User: The target is a Rho termination factor-like protein from Phyllobacteriaceae, possibly a single domain. The site is mostly helical and runs into the C-terminal tail.

Target: MKVTNISKALQGVNGKSGRVFIRPGDTKEVEFDDVGLNQAKRLTKLLSIEKGDAGAAPEGGGVKTAAEVLAMADNSDIPFMSFKSAASKLLGERTPAKKDEIVTALMELATNP

Starting antibody Fv: VH: QVQLQQSGPELVRPGVSVKISCKGSGYTSRYSLIHWVKQSHAKSLEWIGVFNMYNGKINYNQKFKGRATMTVDKSSSTAYMELARLTSEDSAIYYCARFDVDTERAEAYWYWGQGTSVTVSS VL: DIVLTQSPASLAVSLGQRATISCRASESVILNGKSRMNWFQQKPGQPPKLLISAASNLESGVPARFIGSGSGTDFSLNIHPVEEDDTAMYFCQQNTHFTMTFGGGTKLEIK

The two are predicted to dock like this:
């Protein structure tokens, strides 16, 4: 997970491998267990927490590529609204309502002739 | 792996049509687009349009709409582009280019045909 | 349609020197915070090959001496150091929305 210190003071979070200190305005990648994540989430006025993409290093710090979002459409374990939410980050306000139209738009966005 | 084989050179007179084929071999992705691109006189490249293999949707470049017709025969894995009412300005190399999304790897791949030369001679 | 203007049309460069190719778009090619400008290389007798996507992202297998830069409307491709294998046509291409357009091309020759 990516943790940004949005406060004016040094902040600490409890990562899986130990405590991590974050300077004001800095962002660090932190691996949490459930306890550490819950503790960090209570500090929403001091920290901004975003999911880092696990195992992959996609550009833009958590924005999936069109190919990655299309892979979500093939995964029956992923709810439609999760797929649509990921797609809307790439397609913006023009994100279609229907799955097949979203798939078509993502394919067209991904292509680089 | 995936290969695209285009039909051979065409020498035609003005006013006729030409139909170019692009036969694919190798595995088929569920998420495939077939693009057609014109290259006139080894200069500029022009996008003709795209056929979406997922849903059959076609988008044409407005400059070619009404003259270009793209079709696909899925049983033979062959895409076609027909260009009507040819003039000398249509003399060019025409490429098919297939864009596949591999959802297992979350990656995308391009495959290009070798090109088809069309010469329109008065 | 977005018009892409490349310059120069032709460029002759000595081995080991820098080649700079410019591409100017008639309007911004930014879509969702990214400049959707690509660069293609086309060697004689071959189809085009994608070198750079999203203005500066180097495609797999492409040497690091190819450097794309720019944003919005003004873009460049720098090749340094230039090698004999770089003799080719180079095209910029934009991919905003559904209509794609290409620059007029730049012929690079090695002296």
């Amino acid at each position: 997970m990516k943790v940004t210190n949005i406060s004016k003071a040094l902040q600490g979070v409890n990562g899986k491998s130990g405590r991590v200190f974050i300077r004001p305005g800095d962002t660090k990648e932190v691996e949490f267990d459930d306890v550490g994540l819950n503790q960090a989430k209570r500090l929403t006025k001091l920290l901004s927490i975003e999911k880092g993409d696990a195992g992959a290093a996609p550009e833009g710090g958590g924005v999936k590529t069109a190919a990655e979002v299309l892979a979500m459409a093939d995964n029956s374990d992923i709810p439609f609204m999760s797929f649509k939410s990921a797609a809307s980050k790439l397609l913006g306000e023009r994100t279609p309502a229907k799955k097949d139209e979203i798939v078509t738009a993502l394919m067209e966005l991904a292509t680089n002739p | 792996q995936v290969q695209l084989q285009q039909s051979g050179p065409e020498l035609v007179r003005p006013g006729v049509s030409v139909k170019i084929s692009c036969k694919g071999s190798g595995y088929t992705s569920r998420y495939s687009l077939i693009h057609w691109v014109k290259q006139s006189h080894a200069k500029s490249l022009e996008w003709i349009g795209v056929f979406n293999m997922y849903n059959g949707k076609i988008n044409y470049n407005q400059k070619f709409k009404g003259r270009a017709t793209m079709t696909v025969d899925k049983s033979s894995s062959t895409a076609y582009m027909e260009l009507a009412r040819l003039t000398s300005e249509d003399s060019a190399i025409y490429y098919c280019a297939r864009f596949d999304v591999d959802t297992e790897r979350a990656e995308a791949y391009w495959y290009w045909g070798q090109g088809t030369s069309v010469t329109v001679s008065s | 349609d977005i018009v892409l203007t490349q310059s120069p049309a032709s460029l002759a460069v000595s081995l080991g020197q820098r080649a700079t190719i410019s591409c100017r778009a008639s309007e911004s090619v930014i879509l969702n915070g990214k400049s959707r400008m690509n660069w293609f290389q086309q060697k004689p007798g071959q189809p085009p090959k994608l070198l750079i996507s999203a203005a500066s992202n180097l495609e797999s297998g492409v040497p690091a001496r190819f450097i794309g830069s720019g944003s919005g409307t003004d873009f460049s491709l720098n090749i340094h150091p230039v090698e004999e294998d770089d003799t080719a046509m180079y095209f910029c291409q934009q991919n905003t929305h559904f209509t794609m357009t290409f620059g007029g091309g730049t012929k690079l020759e090695i002296k």

How should I read the trials?

Reply: Structures and gains or losses in binding are all computed, and none is confirmed experimentally. Numbering is sequential along each chain. Binder residues are marked heavy or light; the others are the target's.

User: The first trial is light L31F/N95T. Light L31 grazes L109, and light N95 grazes E108, T111 and N112. What happens?

Reply: This is a better predicted binder and becomes the baseline. The pose shifts, light T95 rests against N112, and light F31 finds no steady contact. Neither edit can be credited alone.

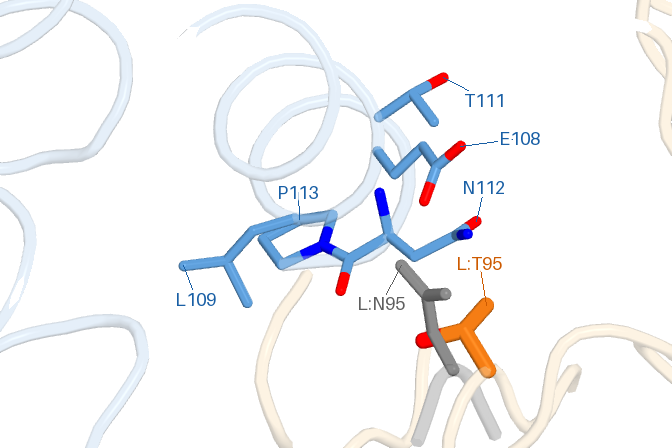
Light N95T near E108, L109, T111, N112 and P113, with the old side chain gray, the new orange and the target blue. Dashes in these pictures mark polar contacts in a single prediction; only those that persist from model to model count as bonds in the text.

User: What about heavy K57Y/F99I with light M100Y? Heavy K57 salt-bridges E108, heavy F99 lies against A110 and T111, and light M100 brushes N112.

Reply: They are predicted to be very damaging. In a different pose, heavy Y57 meets D100, E101 and T104, light Y100 hydrogen-bonds E108, and heavy I99 keeps only T111. The new contacts probably cannot replace the charge pair and phenyl ring.

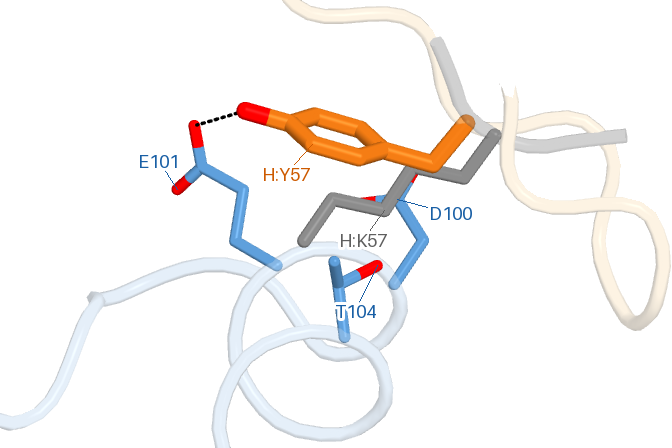
Heavy K57Y near D100, E101 and T104.

User: And heavy E104L with light T96I? Neither old residue steadily touches the target.

Reply: The pair is predicted to be advantageous and joins the baseline. Heavy L104 stays clear and light I96 only skims E108, so the benefit may be indirect. As the pose shifts, light F31 reaches E108 and L109, and heavy W110 hydrogen-bonds the T111 backbone.

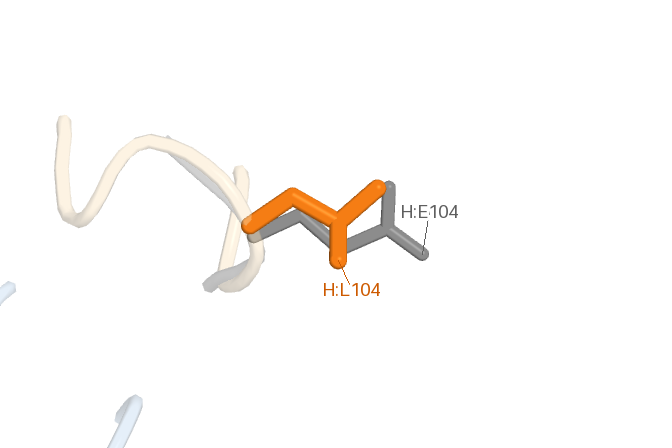
Heavy E104L, with no target residue close enough to draw.

User: Next is light N32Y/R36F/H97G. Light N32 bonds to the L90 backbone and touches L109. Light R36 bonds to T111 and the E108 backbone and touches N112. Light H97's backbone bonds to E108.

Reply: Predicted binding is about unchanged, so the baseline stays. Light Y32 lies against L91, R94 and L109, and light F36 against E108, L109 and N112, perhaps trading hydrogen bonds for packing. Light G97 keeps the backbone bond, which needs no side chain.

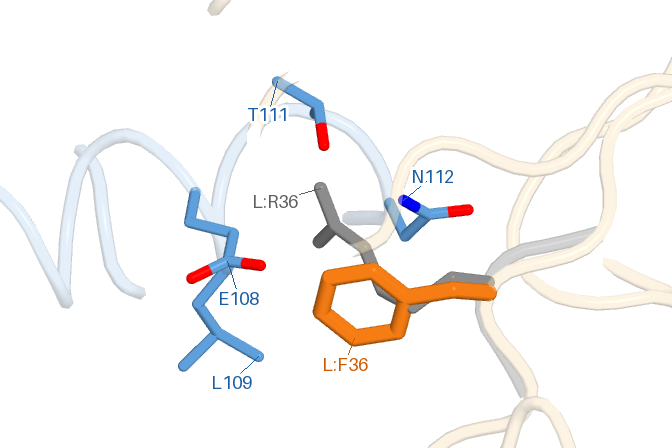
Light R36F near E108, L109, T111 and N112.

User: What of heavy A108P with light R36F? Heavy A108, in CDR-H3, grazes A67 and A110; light R36 holds E108, T111 and N112.

Reply: The result is a much poorer predicted binder. The pose shifts, light F36 moves to N112 and P113, and heavy P108 only grazes A67. Since light R36F was tolerated in other company, proline may be straining the loop.

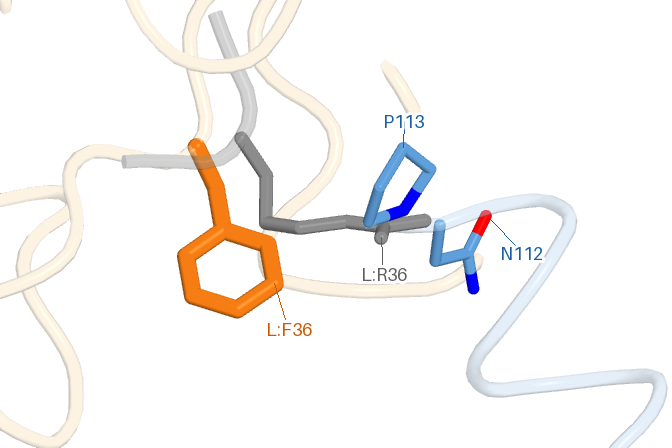
Light R36F near N112 and P113.

User: And light N32Y/R36F alone, replacing those same contacts from L90 to N112?

Reply: That is predicted to be damaging. Light Y32 has no steady partner, and light F36 touches L109, N112 and P113. Only light H97G separates this from the neutral triple edit, so glycine apparently helps accommodate the rings.

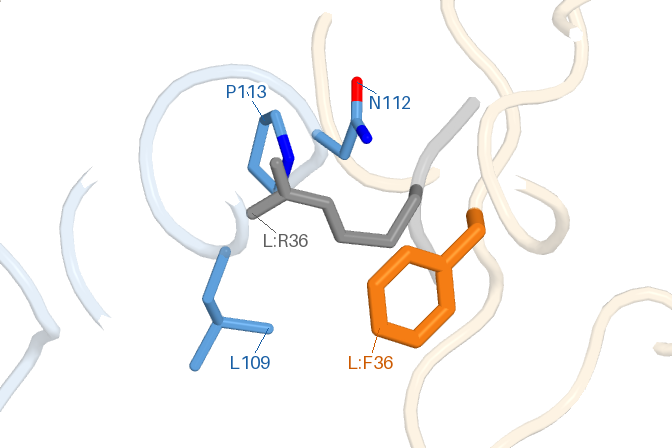
Light R36F near L109, N112 and P113.

User: How about light T95N/H97G? Light T95 skims E108 and N112, and light H97 bonds to E108 through its backbone.

Reply: They are predicted to be tolerated, without displacing the baseline. Light N95's amide hydrogen-bonds N112 and light G97 retains its bond, but heavy W110 loses its bond to T111. The changes may cancel.

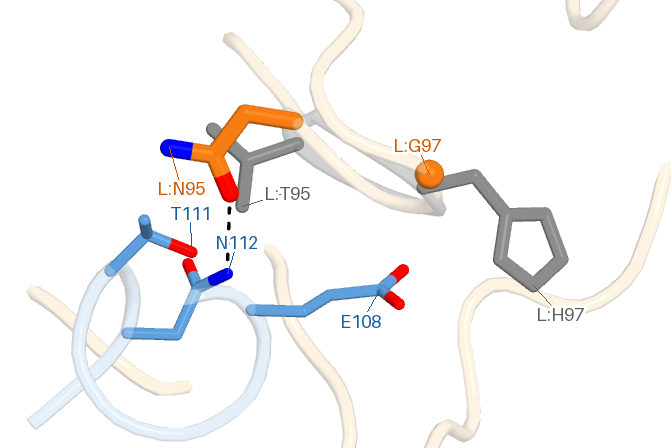
Light T95N/H97G near E108, T111 and N112.

User: Then heavy Y54F with light A54I? Heavy Y54 hydrogen-bonds D100 and covers V103 and M107; light A54 brushes N112.

Reply: This makes a far poorer predicted binder. Heavy F54 keeps the packing but lacks the hydroxyl for D100. Light I54 presses against N112 and P113, possibly crowding the tail. Either could be responsible.

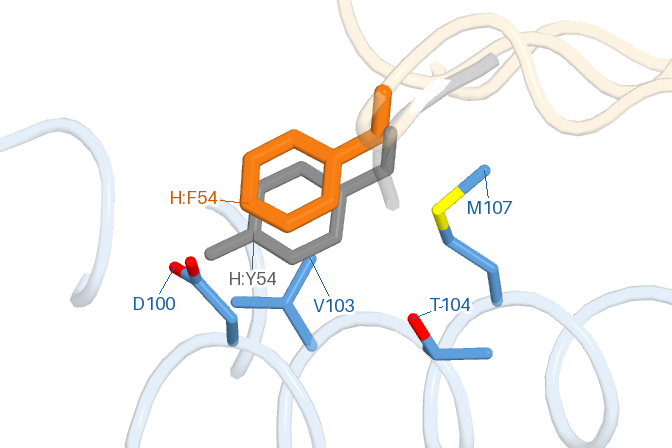
Heavy Y54F near D100, V103, T104 and M107.

User: What about heavy Y31V/L33I with light T95I? Heavy Y31 spans L70, V103 and M107 and hydrogen-bonds D74. Heavy L33 touches M107, and light T95 skims E108 and N112.

Reply: The set is predicted to be strongly damaging. Heavy V31 and heavy I33 reach only M107, while light I95 grazes E108. Valine seems too short to cover tyrosine's hydrophobic patch, and it cannot bond to D74.

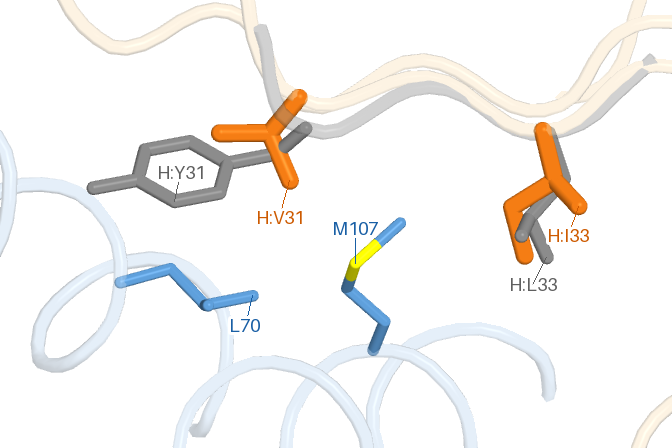
Heavy Y31V/L33I near L70 and M107.

User: And heavy T103L/E107Y with light S35Q? Heavy T103 touches A71 and hydrogen-bonds D74. Heavy E107 grazes A67, and light S35 grazes N112.

Reply: Again the predicted binder is much poorer, and its pose shifts. Heavy L103 adds L70 but loses the hydrogen bond, heavy Y107 still only grazes A67, and light Q35 loses touch. A small polar side chain may suit D74 better.

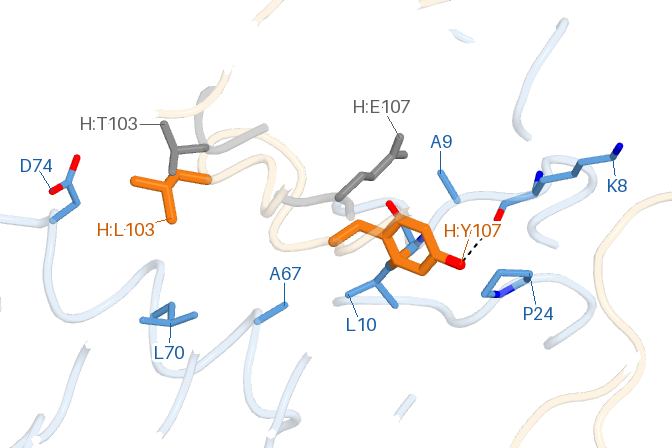
Heavy T103L/E107Y near A67, L70 and D74.

User: What does heavy R30E/S32T/F99N do? Heavy R30 salt-bridges D74, heavy S32 brushes M107, and heavy F99 covers A110 and T111.

Reply: It is predicted to be damaging. Heavy E30 puts negative charge beside D74, heavy N99 loses A110, and heavy T32 still brushes M107. Repulsion and reduced hydrophobic cover are both plausible causes.

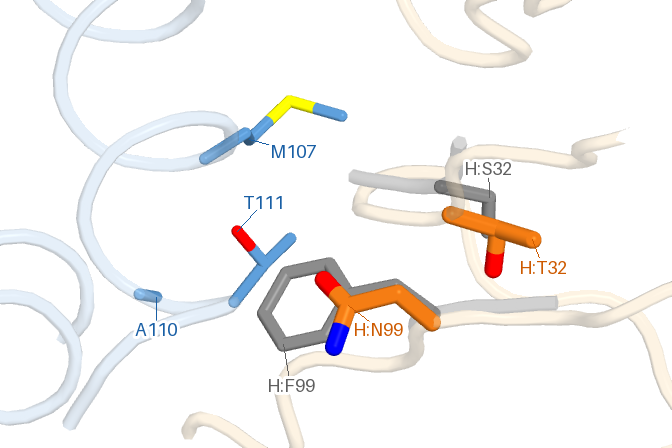
Heavy S32T/F99N near M107, A110 and T111.

User: And heavy Y31R/Y54L with light R36E? The tyrosines share V103 and M107 and bond to D74 and D100 respectively; light R36 holds E108, T111 and N112.

Reply: Together they give a far poorer predicted binder. Heavy R31 salt-bridges D74 and keeps V103 and M107, but loses L70. Heavy L54 loses steady contact, and light E36 only skims N112 and P113. The salt bridge probably cannot offset those losses.

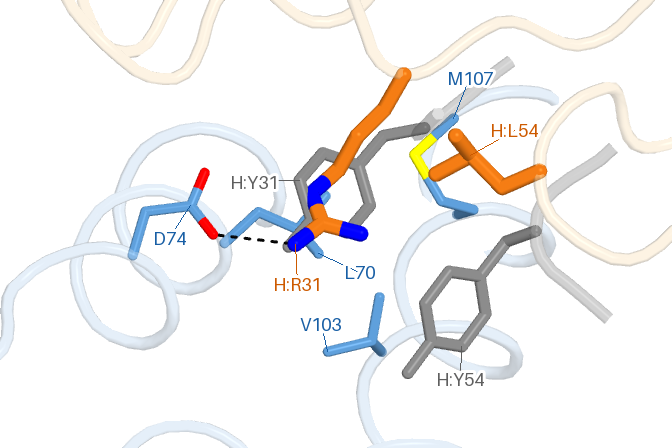
Heavy Y31R/Y54L near L70, D74, V103 and M107.

User: What about heavy Y31L/E107A/A108P? Heavy Y31 spans L70, D74, V103 and M107, while the other two graze A67.

Reply: These edits are predicted to be damaging. Heavy L31 keeps only L70, the other replacements still graze A67, and heavy T103 lets go of D74. Weaker hold on this patch may explain it, though proline could contribute.

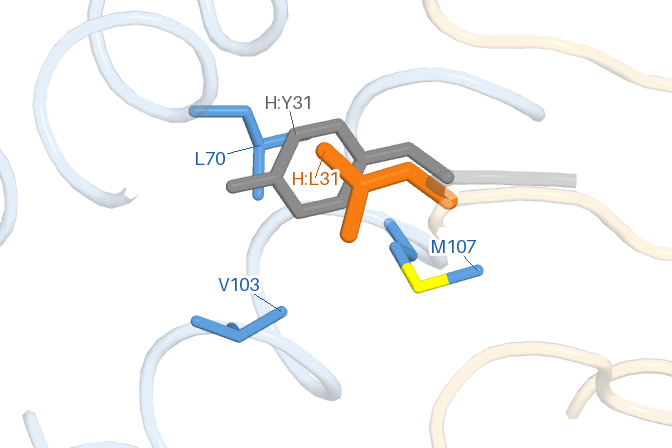
Heavy Y31L near L70, V103 and M107.

User: And heavy N52G/T103P? Heavy N52 brushes T104 and M107; heavy T103 touches A71 and bonds to D74.

Reply: The predicted binder is much poorer, and its pose is too uncertain to read contacts from. Proline removes a hydroxyl and restricts the backbone while glycine loosens it, so altered loop shapes are a possible cause.

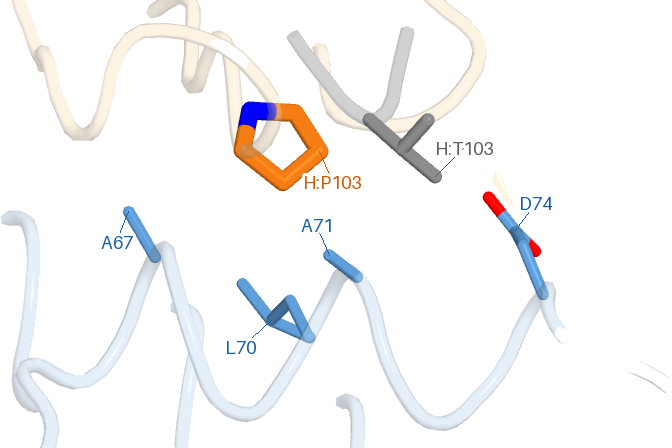
Heavy T103P near A67, L70, A71 and D74.

User: How about heavy Y27W with light R36F/T95N? Heavy Y27 has no steady contact, light R36 holds E108, T111 and N112, and light T95 skims E108 and N112.

Reply: This is a better predicted binder and the new baseline. Light F36 lies against E108 and N112, and light N95 hydrogen-bonds N112 and the T111 backbone. Heavy W27 stays clear. Asparagine may take over arginine's polar role at T111, which would fit light R36F depending on its companions.

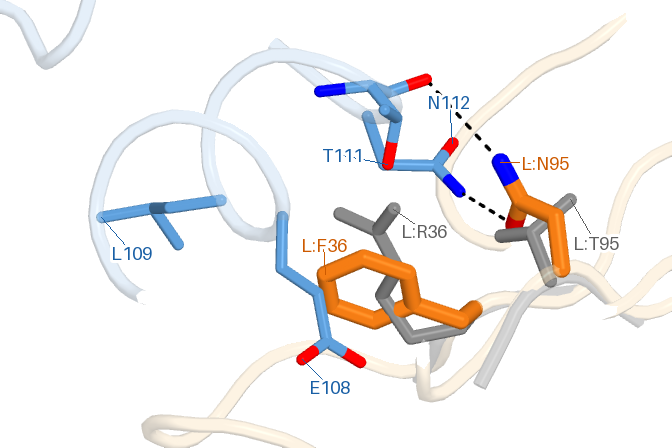
Light R36F/T95N near E108, L109, T111 and N112.

User: Next, heavy Y31L/A106G? Heavy Y31 still spans L70, D74, V103 and M107. Heavy A106 touches E68, and its backbone bonds to K51.

Reply: They are predicted to be severely damaging. Heavy L31 keeps L70 and M107 but loses D74 and V103. Heavy G106 merely skims its neighbours, perhaps because glycine loosens CDR-H3.

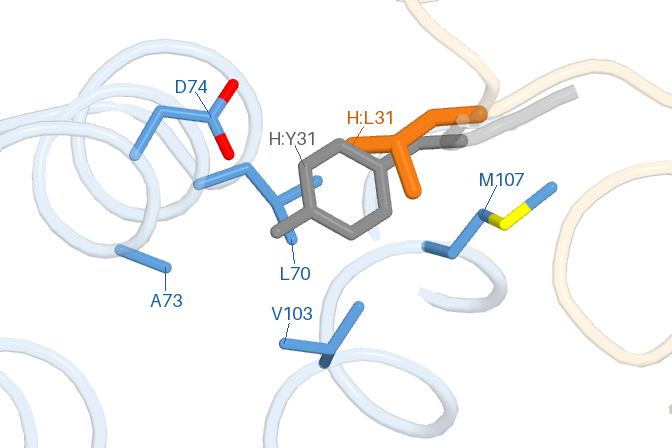
Heavy Y31L near L70, A73, D74, V103 and M107.

User: And heavy W27Y with light A55V? Neither old residue steadily touches the target.

Reply: That gives a poorer predicted binder. Neither replacement makes steady contact, yet light K34, A54 and N95 lose bonds to the target's C-terminal end. The effect looks indirect, and the contacts do not reveal which edit causes it.

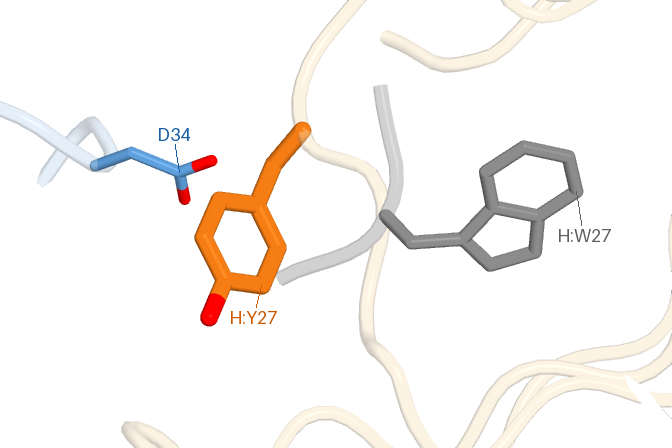
Heavy W27Y near D34.

User: Which design is best overall?

Reply: The baseline carrying heavy Y27W/E104L and light L31F/R36F/T96I, with light N95 restored. It is a far better predicted binder than the start, with a confidently modelled interface.

Final design: VH: QVQLQQSGPELVRPGVSVKISCKGSGWTSRYSLIHWVKQSHAKSLEWIGVFNMYNGKINYNQKFKGRATMTVDKSSSTAYMELARLTSEDSAIYYCARFDVDTLRAEAYWYWGQGTSVTVSS VL: DIVLTQSPASLAVSLGQRATISCRASESVIFNGKSFMNWFQQKPGQPPKLLISAASNLESGVPARFIGSGSGTDFSLNIHPVEEDDTAMYFCQQNIHFTMTFGGGTKLEIK

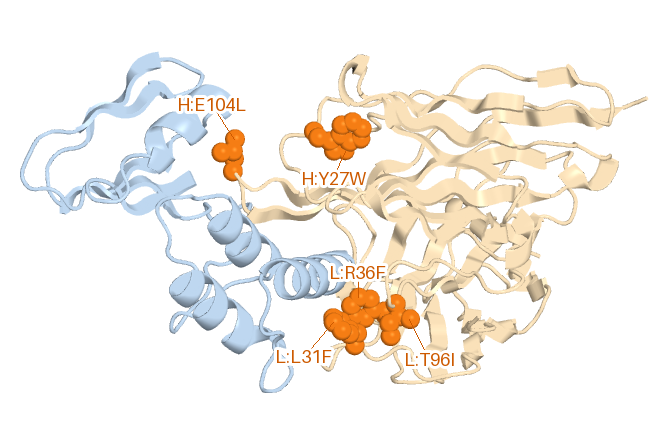
The final complex, with the target pale blue, the binder pale orange and side chains differing from the start as orange spheres.

User: What does this target want from a binder?

Reply: The predictions favor tyrosines at heavy 31 and 54, whose rings cover the L70, V103 and M107 patch while their hydroxyls reach D74 and D100. They favor phenylalanine at heavy 99 against A110 and T111, small polar heavy T103, and heavy A106 beside E68. Heavy R105 pairs with D34 in the final model, though no trial tests it.

Toward the tail, they favor rings at light 31 and 36 against E108, supported by hydrogen bonds from light N95 and heavy W110 to T111 and from light N38 and N95 to N112.

They disfavor aliphatic replacements for the two tyrosines, negative charge beside D74, proline in CDR-H3 and added bulk at light 54 or 55. Every trial combines edits, so these preferences remain inferences.